# Mutations of a minibinder against 8-oxo-dGTPase

The target is 8-oxo-dGTPase from Bacillota.

Target sequence: MQVIFYEFDVIDDEKLNFAVILTQYNDQWIYVKHKERQTWEIPGGRREPNESIENTARRELYEETGALTYNLSPLCVYSVKRGIDDESYGALYYSEVLELGPLPSVSEIGEIRIMQGLPSELTYPAIQPELYNKGLDKLYFRENK

Starting binder: NDAKLTPEDFKEMNAISEQAKKILKELKAQGASKEEIYEALIDYRIKEFEKFGPDVIRDLKRMKKNLEEALAQ

All structures and binding outcomes here are computed predictions, with no experimental measurement behind them.

## 1. L24M

In the binder's first helix, L24 grazes target L98. With L24M, predicted affinity is essentially unchanged, and the starting design remains the incumbent. Methionine rests more fully against L98, but the added hydrophobic contact apparently contributes little.

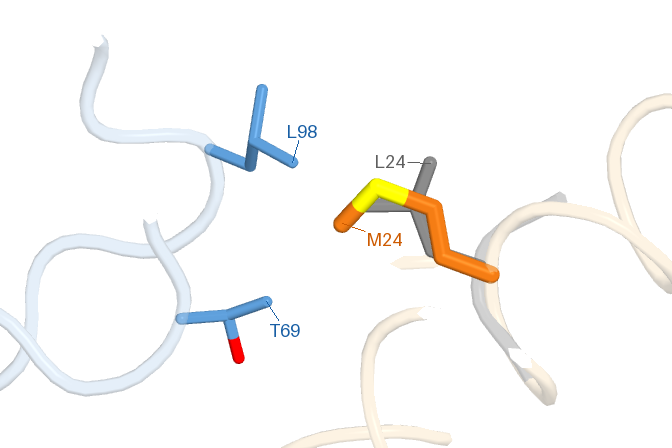
L24M beside target T69 and L98, with the old side chain gray, the new one orange and target residues blue. Here and below, any dashes link polar atoms that lie close in one sampled model; a bond that most other predictions lack is treated as absent in the text.

## 2. M13L/R45E

M13, in helix 1, lies against target Y62. R45, in helix 2, contacts target L68, hydrogen-bonds to its backbone and to target T69, and forms a salt bridge with target E99. The double mutant is expected to be a weaker binder and is dropped. It has no reliable pose. Glutamate could repel E99, although M13L may also contribute.

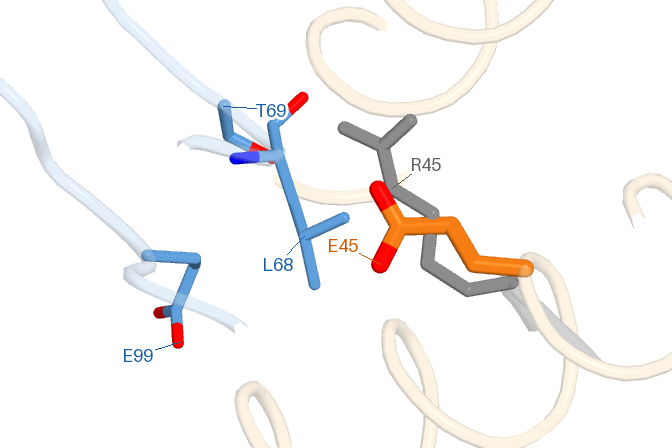
R45E with target L68, T69 and E99.

## 3. D55E

D55, in helix 3, brushes target loop residues S105 and V106. The modelled interaction is about as strong with D55E, so the incumbent stays. Glutamate makes no lasting target contact, suggesting that the original touch matters little.

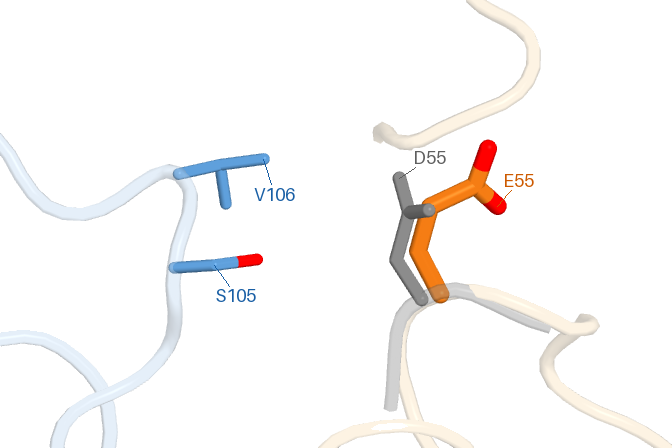
D55E near target S105 and V106.

## 4. E18A/R45F

E18, in helix 1, just reaches target R58, while R45 engages target L68, T69 and E99. Predicted affinity decreases, and the pair is set aside. The model cannot place this binder with confidence. Phenylalanine offers no hydrogen bond to E99, a plausible cost that cannot be separated from that of E18A.

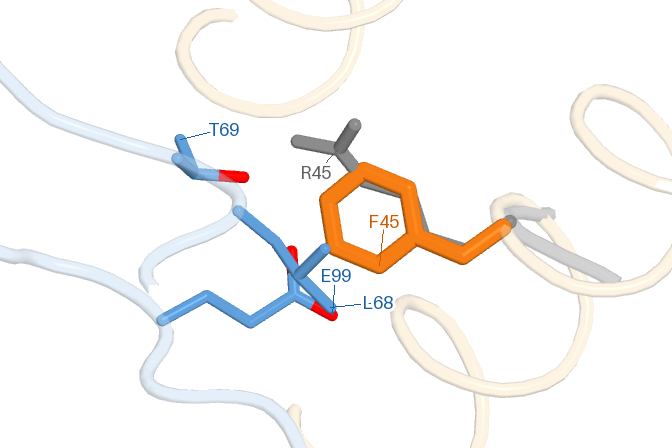
R45F overlaid on the earlier pose, with target L68, T69 and E99.

## 5. K11I

K11, in helix 1, has no consistent contact with the target. K11I leaves predicted affinity about level and is not adopted. Isoleucine finds no partner either, which probably explains why exchanging a charged side chain for a hydrophobic one is tolerated.

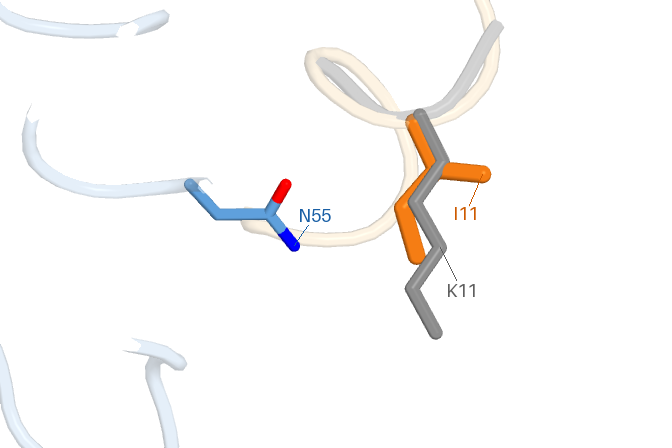
K11I with target N55.

## 6. R45H

R45 lies against target L68 and makes polar contacts with its backbone and with target T69 and E99. Predicted affinity increases greatly with R45H, which becomes the incumbent. Histidine keeps the L68 contact and hydrogen-bonds to E99, while binder N14 gains a hydrogen bond to target N55. A compact polar ring may let the binder seat better, outweighing the lost salt bridge and hydrogen bonds.

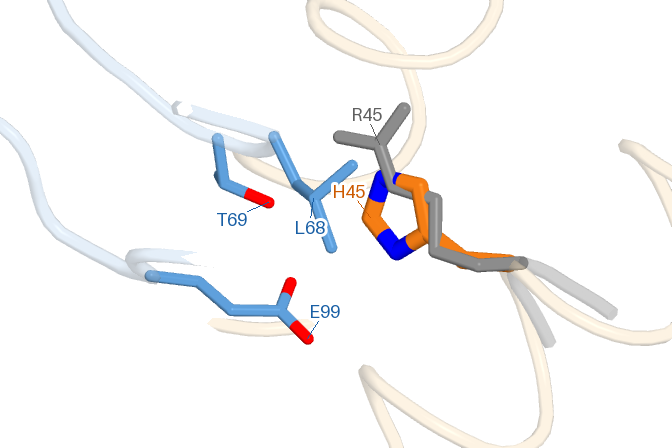
R45H with target L68, T69 and E99.

## 7. Y38E/L60R

Y38, in helix 2, rests on target E99, and L60, in helix 3, on target L68 and P102. By the model, this design is much less likely to bind, and it is discarded. No dependable pose emerges. Either mutation could be responsible: one puts an acid near E99, the other a charge on a hydrophobic patch.

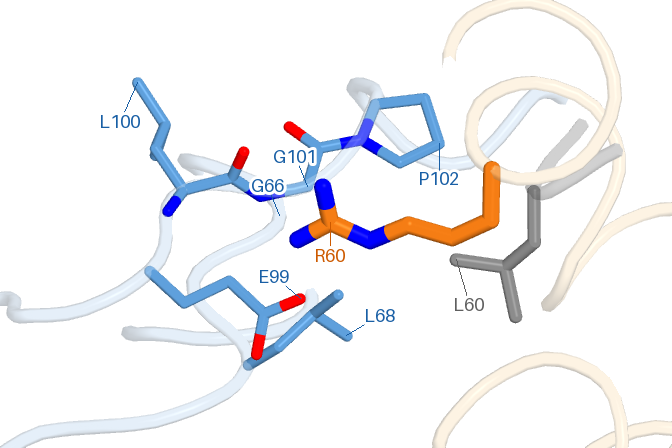
L60R overlaid on the earlier pose, with target G66, L68 and E99 through P102.

## 8. F10R/L41M

F10, in helix 1, sits against R59, Y62 and E63 of a target helix, and L41, in helix 2, against target E99. The modelled interaction gets weaker, leaving the incumbent in place. The binder adopts a different pose, with R10 contacting target P74 and forming a salt bridge with target E54, and M41 only skimming target T69. Losing the aromatic ring may dislodge the binder, though neither mutation is tested alone.

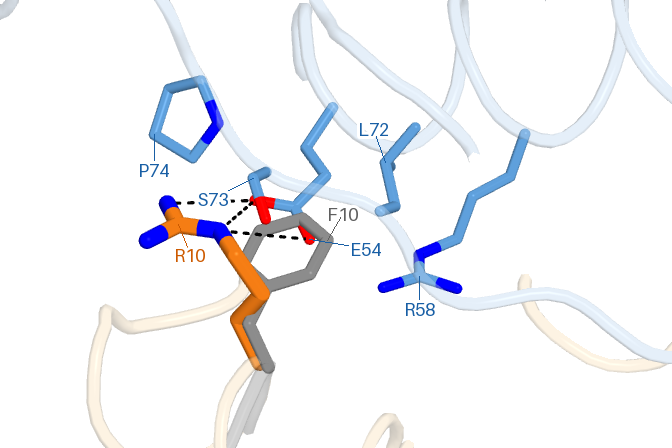
F10R with target E54, R58, L72, S73 and P74, the old binder overlaid on the new pose.

## 9. N14E/F49G

N14, in helix 1, hydrogen-bonds to target N55 and leans on target R58; F49, in helix 2, covers target L68. Predicted affinity decreases sharply, and neither mutation is kept. The pose becomes uncertain. Glycine removes a large hydrophobic side chain and may loosen the helix, while glutamate could disturb the N55 bond.

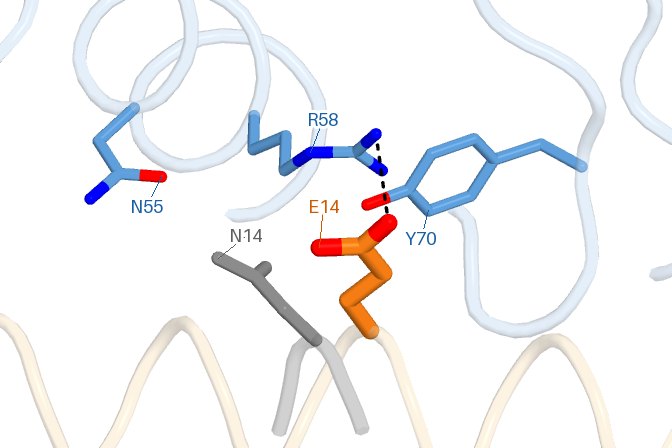
N14E with target N55, R58 and Y70.

## 10. Y38R

Y38 lies against target E99. Y38R is expected to be a stronger binder and takes over as the incumbent, retaining H45. Arginine makes only glancing contact with E99, but binder K21 gains a hydrogen bond to the backbone of target Y70. A positive charge near the acidic E99 may help even without a salt bridge.

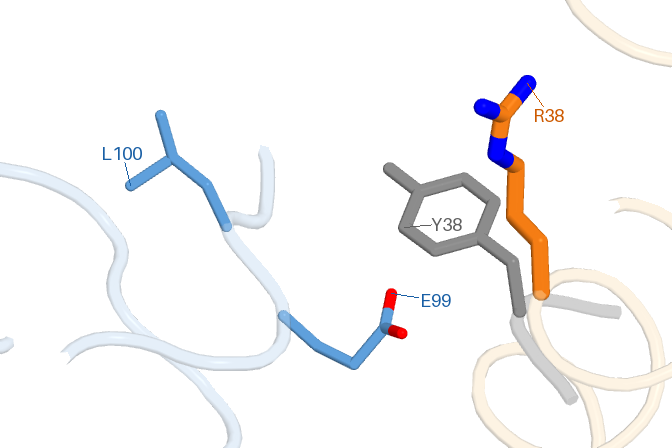
Y38R near target E99 and L100.

## 11. K21R/I42E

K21, in helix 1, contacts target T69 and L98 and hydrogen-bonds to target N71 and the Y70 backbone. I42, in helix 2, lightly touches target L68. The modelled interaction gets much weaker, so the incumbent stands. No pose is trustworthy. Arginine may not fit the lysine's site, or glutamate may be poorly accommodated beside the hydrophobic L68.

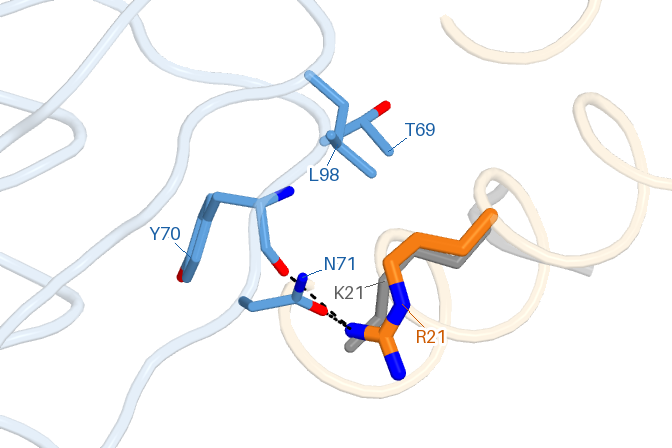
K21R with target T69, Y70, N71 and L98.

## 12. K4Y/L60R

K4, in the N-terminal loop, has no stable target partner, whereas L60 contacts target L68 and P102. The model rates this design far less likely to bind, and it is abandoned. Its placement is unresolved. L60R is shared with design 7 and is the likelier cause, although it never appears alone.

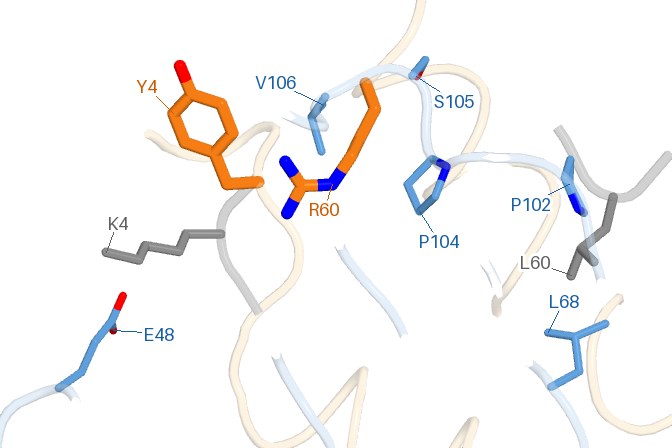
L60R and K4Y overlaid on the earlier pose, with target E48, L68, P102 and P104 through V106.

## 13. S17P

In the incumbent, S17 of helix 1 hydrogen-bonds to the backbone of target Y70. With S17P, predicted affinity decreases, so serine stays. Proline rests on Y70, but neither it nor binder K21 bonds to that backbone. Proline cannot donate a hydrogen bond and may also distort the helix.

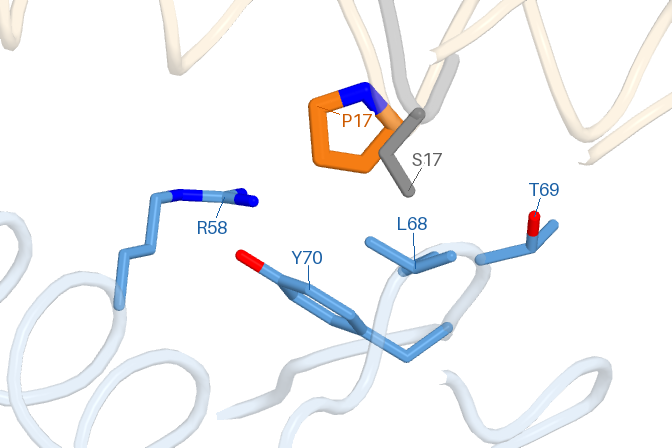
S17P with target R58, L68, T69 and Y70.

## 14. S17N/D59K

S17 bonds to the target Y70 backbone. D59, in helix 3, contacts target P102 and hydrogen-bonds to both the side chain and backbone of target S105. This design is expected to be a much stronger binder and becomes the incumbent, carrying R38 and H45 forward.

N17 preserves the backbone bond and also packs against Y70. K59 keeps the P102 contact and bonds to the backbone of target L103. Binder N1 and the D2 backbone now engage S105, which K59 may have freed. Binder N14, K21 and L60 lose their respective contacts with target R58, the Y70 backbone and L68. The gain cannot be assigned to either mutation alone.

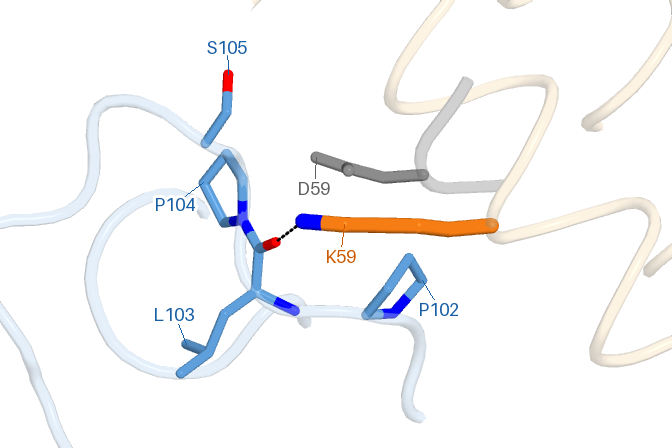
D59K with target P102, L103, P104 and S105.

## 15. A3V

A3, in the N-terminal loop, sits at the edge of target V106. A3V is less likely to bind, by the model, and is not retained. Valine makes no steady contact, and binder N1 and D2 release target S105, which bonds to binder D55 instead. The branched side chain may keep the terminus from lying against the target.

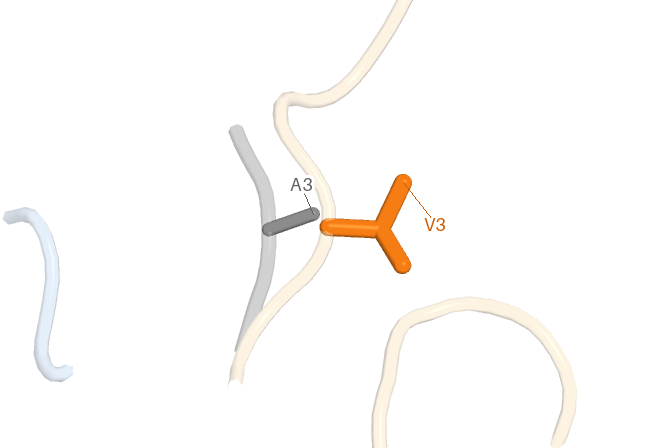
A3V, with no target residue close enough to draw.

## 16. F49I

F49 now spans target Y62 and L68. F49I brings a large decrease in predicted affinity, so phenylalanine remains. Isoleucine holds neither partner, and binder N14 regains its contact with target R58. In keeping with design 9, the site seems to need the reach of an aromatic ring.

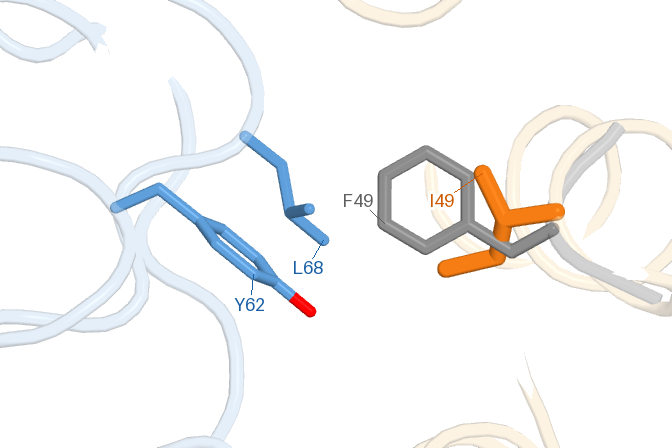
F49I with target Y62 and L68.

## 17. L60V

L60 rests against target P102. The modelled interaction gets far weaker with L60V, and the incumbent is unchanged. Valine loses P102, binder F49 loses target Y62, and the N-terminus leaves target S105, though binder R38 moves against target E99. Valine is probably too short; together with the arginine designs, this suggests that both size and hydrophobicity matter.

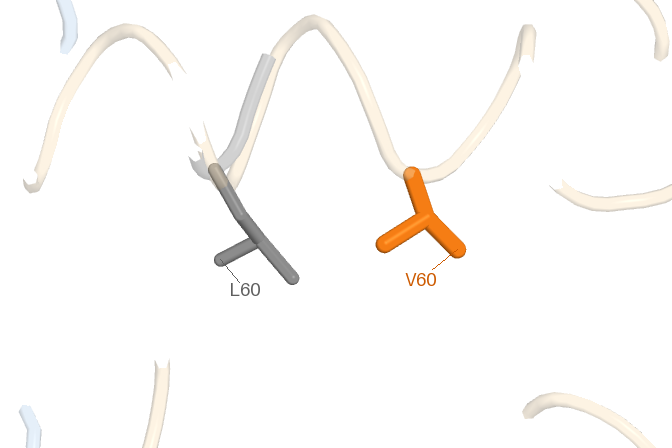
L60V, the old binder overlaid on the new pose, with no target residue close enough to draw.

## 18. V56D

V56, in helix 3, makes marginal contact with target Y62. V56D is expected to be a much weaker binder and is rejected. Aspartate contacts target P104 and hydrogen-bonds to target S105, which binder N1 and D2 no longer hold. Binder R38 gains a salt bridge with target E99. These new polar contacts apparently do not repay the displaced terminus and the cost of partly burying a charge.

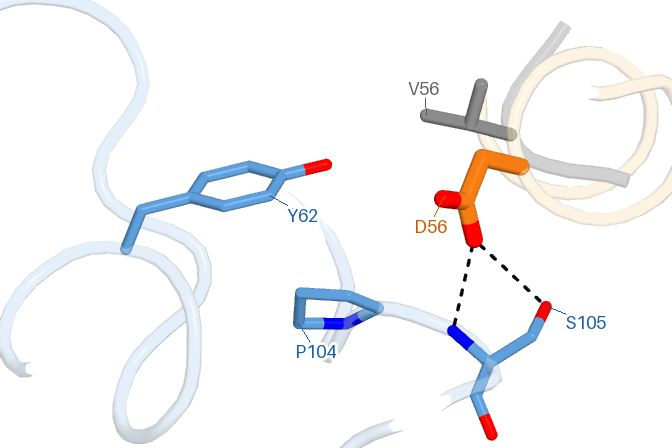
V56D with target Y62, P104 and S105.

## Final design and target preferences

The best design is design 14, which carries S17N/Y38R/R45H/D59K. Its predicted affinity is far above that of the starting binder, and its interface is modelled with confidence.

Final binder: NDAKLTPEDFKEMNAINEQAKKILKELKAQGASKEEIREALIDYHIKEFEKFGPDVIRKLKRMKKNLEEALAQ

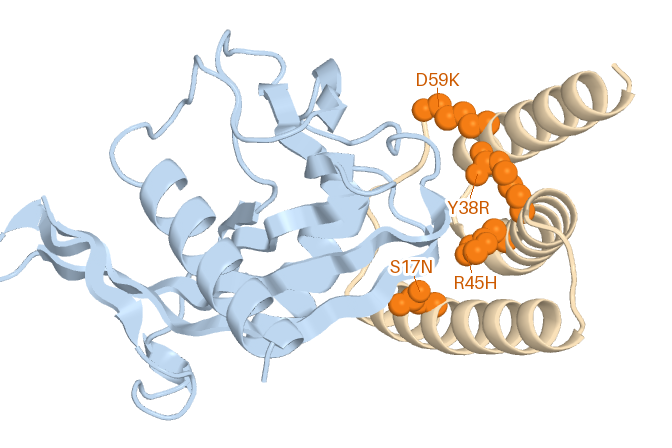
The final complex, with the target pale blue, the binder pale orange and side chains that differ from the start as orange spheres.

The predictions favor hydrophobic cover for target Y62, L68 and P102. Binder L5, F10, M13 and F49 gather on Y62, F49 extends to L68, and binder L60 and M63 meet P102. Single mutations most clearly support an aromatic ring at 49 and leucine at 60.

Around this core, the model favors histidine at binder 45 against target L68, arginine at 38 near target E99, and a hydrogen-bond donor at 17 for the target Y70 backbone. N17 and K59 are supported only as a pair. Binder N14 and K21 supply hydrogen bonds to target N55 and N71, and a small residue at 3 appears to let the terminus reach target S105. Binder positions 11, 24 and 55 tolerate the substitutions tried.

The predictions argue against smaller side chains at binder 49 or 60, proline at 17 and aspartate at 56. Less directly, they also disfavor arginine at 10 or 60 and acids facing target E99.